# Antibody mutations at the surface of RelE

The surface this antibody Fv covers on the bacterial mRNA interferase RelE is built from the N-terminal strand, the helices that follow it, and a loop and strand from later in the chain. It mixes hydrophobic and charged side chains.

Target sequence: MHGLAFLPEALAEWNALDKGVRSQFRKALEKRLKSPVVESARLRGDLRECFKIKLQSSGHRLVYTIENDQLVVIVVAIGKRDNLAVYKASTKRLS

Starting design: VH: QVQLVQSGAEVKKPGASVKVSCKAFGYTFTDYGMHWVRQAPGQGLEWVGWIKPDDGETNYAQKFQGRVTMTRDTSISTAYMELSRLRSDDTAVYYCARSDSFAPLLDIWGQGTMVTVSS VL: DIQMTQSPSSVSASVGDRVTIACRASESVSVQVNWYQQRPGKAPQLLIYAAKFLQSGVPSRFSGSGSGTDFTLTINSLQPEDFATYYCQQDRRPPLTFGGGTKLEIK

The predicted pose of the binder on its target:
Amino acid sequence: MHGLAFLPEALAEWNALDKGVRSQFRKALEKRLKSPVVESARLRGDLRECFKIKLQSSGHRLVYTIENDQLVVIVVAIGKRDNLAVYKASTKRLS
Amino acid sequence: QVQLVQSGAEVKKPGASVKVSCKAFGYTFTDYGMHWVRQAPGQGLEWVGWIKPDDGETNYAQKFQGRVTMTRDTSISTAYMELSRLRSDDTAVYYCARSDSFAPLLDIWGQGTMVTVSS
Amino acid sequence: DIQMTQSPSSVSASVGDRVTIACRASESVSVQVNWYQQRPGKAPQLLIYAAKFLQSGVPSRFSGSGSGTDFTLTINSLQPEDFATYYCQQDRRPPLTFGGGTKLEIK
């Protein structure tokens, strides 16, 4: 099972989430940490080493990458689905 | 401001129990885990255990299993640690510290509570 | 239990010096190491998490590195306020365990 870490900006976004949204992501992350490579969730282009988790009810997105040599999932960005903002933030934080 | 405020210093005799409180301010108490860490005079930091305030789930270091009880009262945003059958080597400053269960870094610490156990 | 071995136990240094503190885990902890500063008479304060990320408000002269079992904390251009004890800590799995501490003293 993979460990979990957050980029500093993603940790701030995590702490700012509503309790219900955070709880939904917590459950989804528990599942992903067992098998984090989910090809249907893989992002494209510059983010092709990243994956997403979507919360249908709230419209939130979480972007993560994997450091397989250390068995860790690193959360890169969290946000609402709003004009691709979370994906733009992810590109900036990984460049 | 996010802060943790602990109860005052205690002096106890061997065999007694002590209960230390930790009141949370400035954040949603049930969103974060609460850890207890102690430090004997002139010594390093030693983890005692953890409580999840939303459901009361606990995990104790094996050294304290059977002697420590961690509880909380969510109506007043307060965590408690009770240590029983005190010995002189339980003399320490006891800290509460906050973390998220998925990011278990201890980002906010209480001021500490000195517990002195002497005959 | 995962043992965290910290070295040196103490170091004397001058203002402006570069200081490096080492921490070794008894088994791989991935990047799940945090560093704390404790000034005399005060509670510990988080400096670095996940081996290398600075907590908000921590000066850029502090840096962390490492993964697996070997980790370092580096203070560049030591300042008077940096005289404190430093602890590493793993959060890979319970029980959370700390290194023995490194006391940094002014020369």
């Amino acid at each position: 099972m993979h460990g979990l870490a957050f980029l500093p900006e993603a940790l701030a976004e995590w702490n700012a989430l509503d309790k219900g949204v955070r709880s939904q992501f917590r459950k989804a992350l528990e599942k992903r940490l067992k098998s984090p490579v989910v090809e249907s969730a893989r992002l494209r282009g510059d983010l092709r080493e990243c994956f997403k988790i979507k919360l249908q009810s709230s419209g939130h997105r979480l972007v993560y990458t994997i450091e397989n040599d250390q068995l860790v999932v690193i959360v890169v960005a969290i946000g609402k689905r709003d004009n691709l903002a979370v994906y733009k933030a992810s590109t900036k934080r990984l460049s | 401001q996010v802060q943790l405020v602990q109860s005052g210093a205690e002096v106890k005799k061997p065999g007694a129990s002590v209960k230390v409180s930790c009141k949370a301010f400035g954040y949603t108490f049930t969103d974060y885990g609460m850890h207890w860490v102690r430090q004997a005079p002139g010594q390093g930091l030693e983890w005692v255990g953890w409580i999840k305030p939303d459901d009361g789930e606990t995990n104790y270091a094996q050294k304290f299993q059977g002697r420590v009880t961690m509880t909380r009262d969510t109506s007043i945003s307060t965590a408690y640690m009770e240590l029983s059958r005190l010995r002189s080597d339980d003399t320490a400053v006891y800290y509460c510290a906050r973390s998220d269960s998925f990011a278990p870094l201890l980002d906010i610490w209480g001021q500490g509570t000195m517990v002195t156990v002497s005959s | 239990d995962i043992q965290m071995t910290q070295s040196p136990s103490s170091v004397s240094a001058s203002v402006g010096d570069r200081v490096t503190i080492a921490c070794r885990a008894s088994e791989s902890v991935s990047v799940q190491v945090n560093w704390y500063q404790q000034r005399p008479g005060k509670a510990p304060q988080l400096l670095i998490y996940a081996a290398k990320f600075l907590q908000s408000g921590v000066p850029s002269r502090f840096s962390g590195s490492g993964s697996g079992t070997d980790f370092t904390l580096t203070i560049n251009s030591l300042q008077p306020e940096d005289f404190a004890t430093y602890y590493c800590q793993q959060d890979r799995r319970p029980p959370l365990t700390f290194g023995g501490g490194t006391k940094l003293e002014i020369k």

All structures and outcomes here are computed predictions, with no laboratory measurement behind them. The prefixes H: and L: mark the binder's heavy and light chains, each numbered sequentially, and unprefixed residues belong to RelE. Each variant is compared with the baseline, the best design so far.

## The binding loops

Problem: The starting design has no reliably modelled position on RelE, so its contacts are unknown. What does H:S101E do in CDR-H3?

Solution: Predicted binding is weaker. The placement stays uncertain, leaving no contacts to explain why.

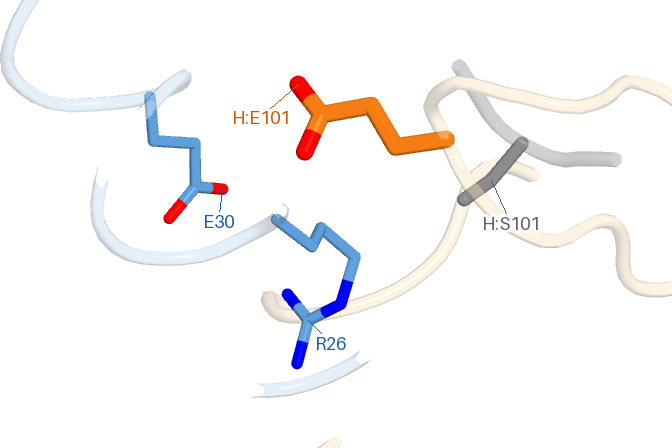
H:S101E with RelE's Arg26 and Glu30, showing the old side chain in gray, the new in orange and target residues in blue. Each close-up shows one of several predicted models, with close polar atoms joined by dashes; the discussion ignores those that don't recur across predictions.

Problem: How does L:S30H + L:Q32N fare, at two CDR-L1 positions without known partners?

Solution: The pair is computed to be unfavorable. The complex remains ill defined, and the two effects cannot be separated.

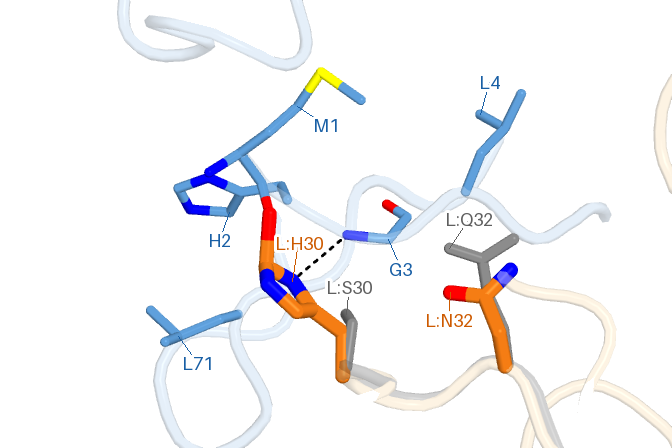
L:S30H + L:Q32N with Met1, His2, Gly3, Leu4 and Leu71.

Problem: H:D54K reverses a charge in CDR-H2, again without known contacts. What follows?

Solution: The result is a predicted loss. An acid may suit this position better, though no dependable structure shows it.

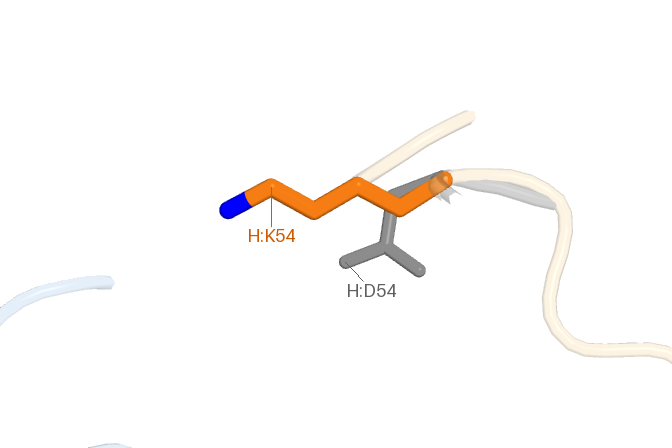
Close-up of H:D54K.

Problem: H:F102W enlarges an aromatic CDR-H3 residue whose partners are unknown. How does the interaction respond?

Solution: The modelled interaction gets weaker. The binder still finds no clear placement, and the starting design remains the baseline.

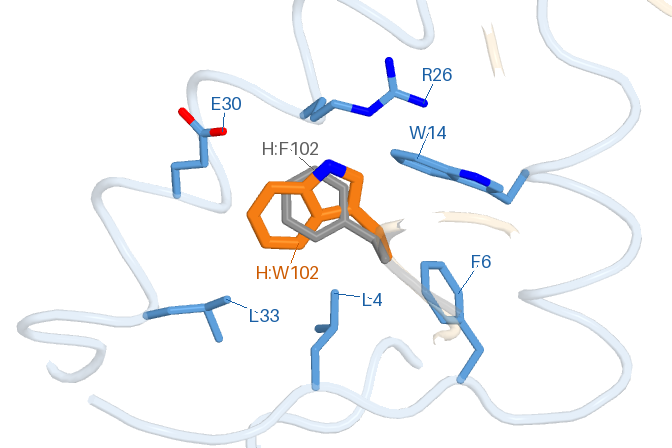
H:F102W with Leu4, Phe6, Trp14, Arg26, Glu30 and Leu33.

Problem: What happens when those two CDR-H3 positions change together in H:S101E + H:F102L?

Solution: This variant is predicted to bind more tightly and becomes the baseline. A defined complex emerges, with H:Leu102 against Leu4, Arg26 and Glu30, and H:Glu101 grazing Arg26. Since H:S101E alone is unfavorable, leucine appears to make the difference, perhaps fitting where aromatic rings are too bulky.

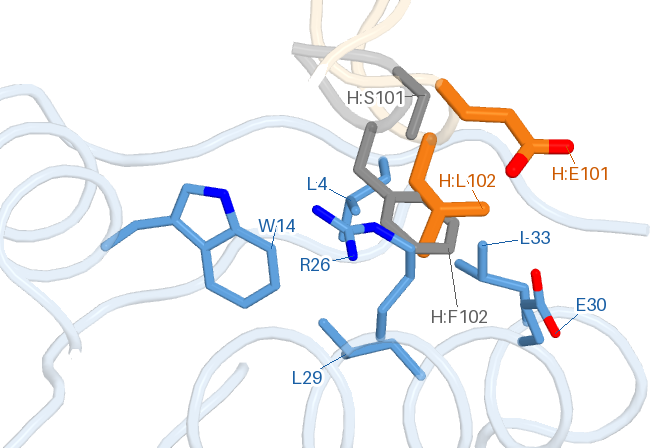
H:S101E + H:F102L with Leu4, Trp14, Arg26, Leu29, Glu30 and Leu33.

## The rim of the interface

Problem: H:Arg98 in CDR-H3 brushes Asn15, while L:Phe53 in CDR-L2 rests on Leu7 and Pro8. What does H:R98Y + L:F53N do?

Solution: Predicted binding is far weaker, and the binder's position becomes uncertain. Asparagine may cover the nonpolar patch poorly, or the arginine may support CDR-H3's shape.

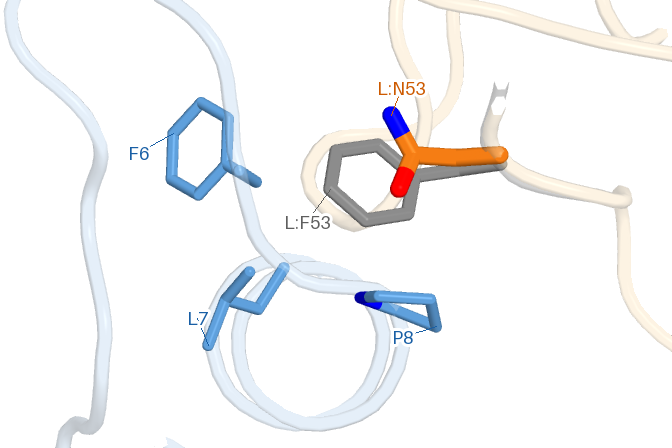
L:F53N with Phe6, Leu7 and Pro8.

Problem: L:Ser30 lies against Gln70 and hydrogen-bonds to its backbone, and L:Arg92 in CDR-L3 bonds to the backbone of Leu71. How does L:S30V + L:R92N fare?

Solution: It brings a large predicted loss, with no trustworthy complex. Both bonds may be at risk, since valine lacks a hydroxyl and asparagine lacks arginine's reach.

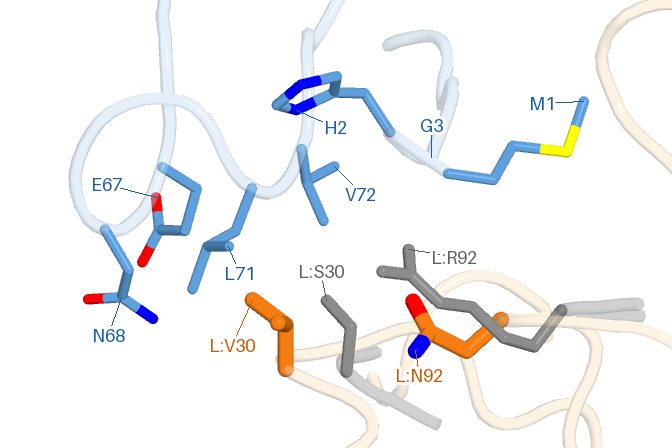
L:S30V + L:R92N with Met1, His2, Gly3, Leu71 and Val72.

Problem: H:Thr28 in CDR-H1 just reaches Lys19, and L:Ser30 still engages Gln70. What comes of H:T28D + L:S30H?

Solution: The modelled interaction gets stronger, and both mutations are kept. H:Asp28 forms a salt bridge with Lys19, while L:His30 retains the Gln70 contacts and adds Leu71. H:Leu102 loses touch with Glu30. Charge pairing, broader packing or both could account for the gain.

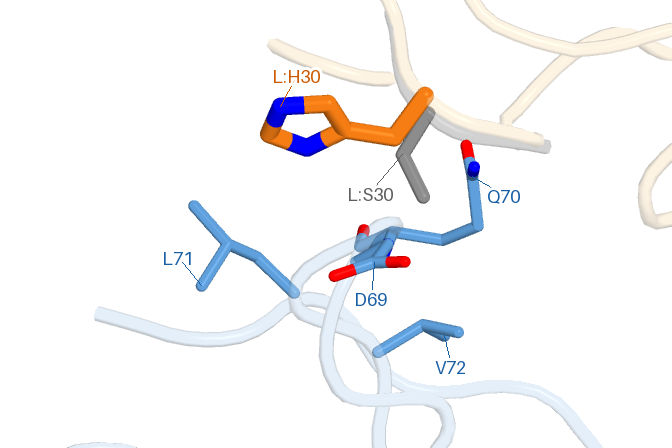
L:S30H with Asp69, Gln70, Leu71 and Val72.

## The central patch and its neighbors

Problem: H:Asp100 in CDR-H3 sits against Trp14, hydrogen-bonds to it and forms a salt bridge with Arg26. What is the effect of H:D100I?

Solution: Predicted binding is stronger, so the mutation joins the baseline. Isoleucine nestles among Phe6, Leu11 and Trp14, a hydrophobic cluster that probably prefers it to a charge. Elsewhere, H:Asp54 now pairs with Arg26, and H:Asp28 shifts its salt bridge from Lys19 to Arg22. H:Asp31 gains one with Lys19 but loses a backbone hydrogen bond to Arg26.

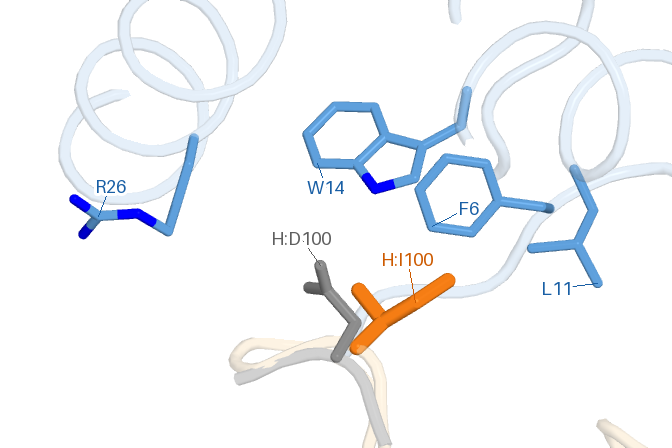
H:D100I with Phe6, Leu11, Trp14 and Arg26.

Problem: H:Ile100 occupies that cluster, and L:Gln32 skims Gly3, Leu4 and Val72. What about H:I100P + L:Q32N?

Solution: The pair is computed to be strongly unfavorable, and the binder cannot be placed reliably. Proline may distort the loop and give up packing, although L:Q32N also appears in an earlier losing variant.

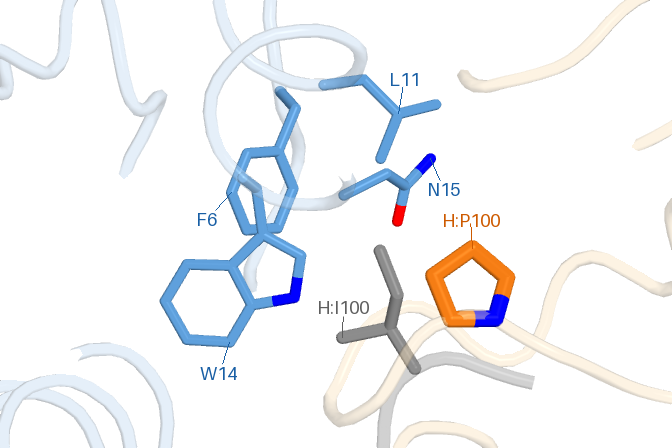
H:I100P with Phe6, Leu11, Trp14 and Asn15.

Problem: H:Leu102 now contacts Leu4, Arg26, Leu29, Glu30 and Leu33, while L:Leu54 in CDR-L2 grazes Pro8. How does H:L102V + L:L54F compare?

Solution: It is predicted to bind more weakly. Valine retains only Leu4 and Glu30, and L:Phe54 still hardly meets Pro8. Glu30 gains a salt bridge with H:Lys52 but also lies close to the like-charged H:Glu101. Valine's shorter reach is a plausible cause.

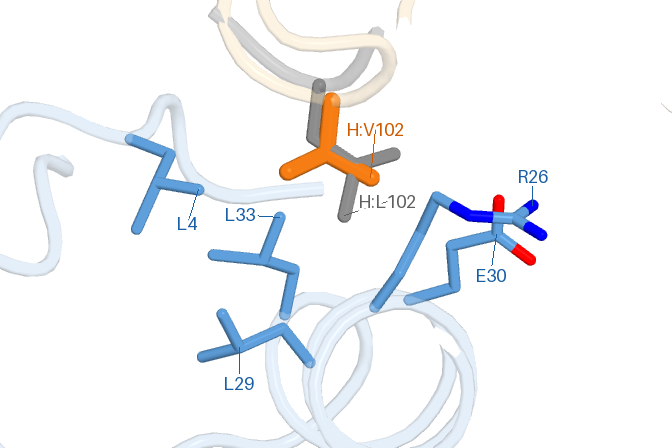
H:L102V with Leu4, Arg26, Leu29, Glu30 and Leu33.

Problem: H:Asp31 in CDR-H1 forms salt bridges with Lys19 and Arg22, and H:Leu102 spans from Leu4 to the helix bearing Leu29. What does H:D31L + H:L102A do?

Solution: The modelled interaction gets much weaker, and no clear complex remains. Leucine cannot pair with charges and alanine offers little packing, so both mutations may contribute.

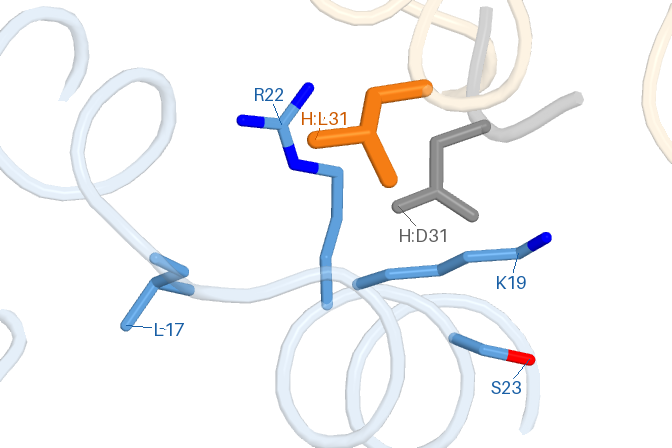
H:D31L with Leu17, Lys19, Arg22 and Ser23.

Problem: H:Ile100 contacts Phe6, Leu11 and Trp14. The framework residue L:Tyr49 also touches Leu11 and hydrogen-bonds to the backbone of Phe6. What follows from H:I100W + L:Y49W?

Solution: The predicted loss is large, and the binder's placement is again doubtful. Two tryptophans may overcrowd this patch, and the tyrosine hydroxyl is gone as well.

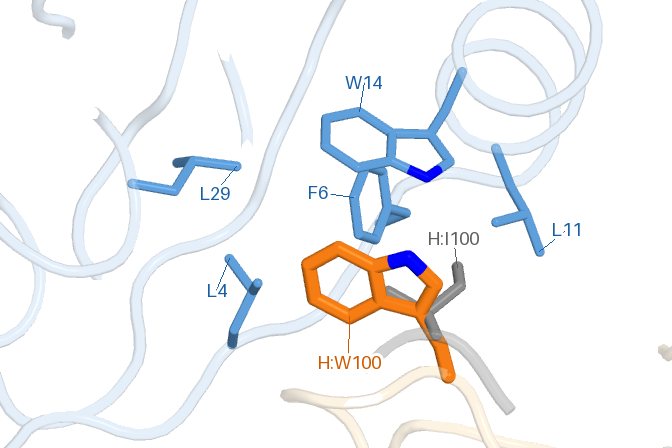
H:I100W with Leu4, Phe6, Leu11, Trp14 and Leu29.

Problem: H:Ala103 in CDR-H3 rests on Leu4. How does H:A103F fare?

Solution: Predicted binding is weaker. Phenylalanine reaches Leu4, Ala5 and Phe6, but H:Ile100 loses Phe6 and Leu11. The ring seems to gain its contacts at a neighbor's expense.

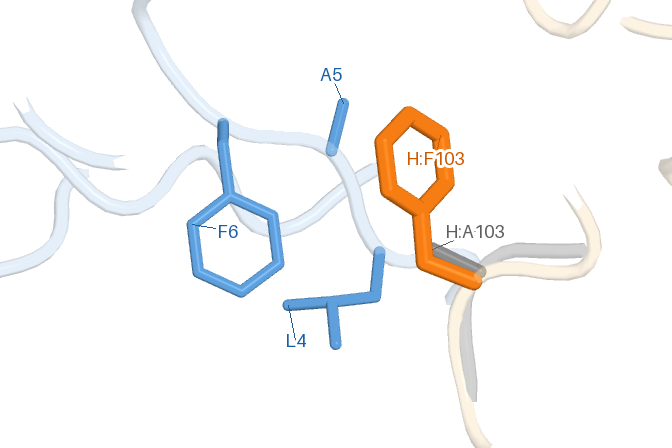
H:A103F with Leu4, Ala5 and Phe6.

## CDR-H1 and CDR-L1

Problem: H:Met34 makes no consistent contact with RelE, while L:His30 lies against Gln70 and Leu71 and bonds to the Gln70 backbone. What does H:M34I + L:H30V do?

Solution: Predicted binding is about the same, and the baseline stays. L:Val30 contacts Leu71 and Val72 without the hydrogen bond, and L:Val31 loses Gln70. Nonpolar packing may offset those losses. Valine's tolerance here hints that L:R92N drives the earlier loss with L:S30V, though the backgrounds differ.

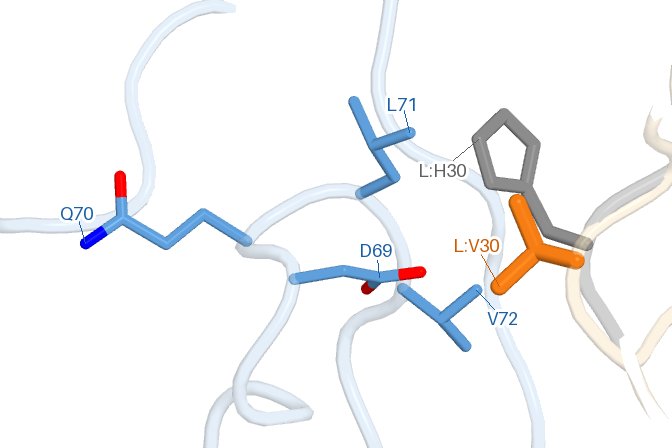
L:H30V with Asp69, Gln70, Leu71 and Val72.

## The whole interface

The best design carries H:T28D + H:D100I + H:S101E + H:F102L + L:S30H. It is predicted to bind far more tightly than the start, and its interface is modelled with moderate confidence.

Final design: VH: QVQLVQSGAEVKKPGASVKVSCKAFGYDFTDYGMHWVRQAPGQGLEWVGWIKPDDGETNYAQKFQGRVTMTRDTSISTAYMELSRLRSDDTAVYYCARSIELAPLLDIWGQGTMVTVSS VL: DIQMTQSPSSVSASVGDRVTIACRASESVHVQVNWYQQRPGKAPQLLIYAAKFLQSGVPSRFSGSGSGTDFTLTINSLQPEDFATYYCQQDRRPPLTFGGGTKLEIK

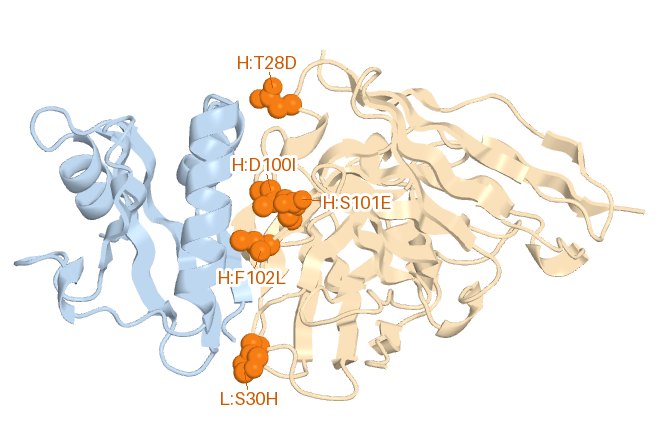
The final complex, with RelE in pale blue, the binder in pale orange and side chains that differ from the start as orange spheres.

At the center, the predictions favor medium-sized aliphatic side chains: H:Ile100 against Phe6, Leu11 and Trp14, and H:Leu102 against Leu4, Leu29 and Leu33, with a small H:Ala103 alongside. Around them, the favored design meets RelE's basic residues with acids, placing H:Asp28 and H:Asp31 at Lys19 and Arg22, and H:Asp54 and H:Glu101 at Arg26. The light chain supplies the aromatic L:Tyr49 and L:Phe53 along the stretch from Phe6 to Leu11, while position L:30 appears to accept histidine or valine beside Leu71.

The predictions argue against aspartate at H:100, aromatic rings at H:102 or H:103, and lysine at H:54. Paired mutations give less certain warnings against proline or tryptophan at H:100, shortening H:Leu102, and replacing H:Asp31, H:Arg98, L:Gln32, L:Tyr49, L:Phe53 or L:Arg92.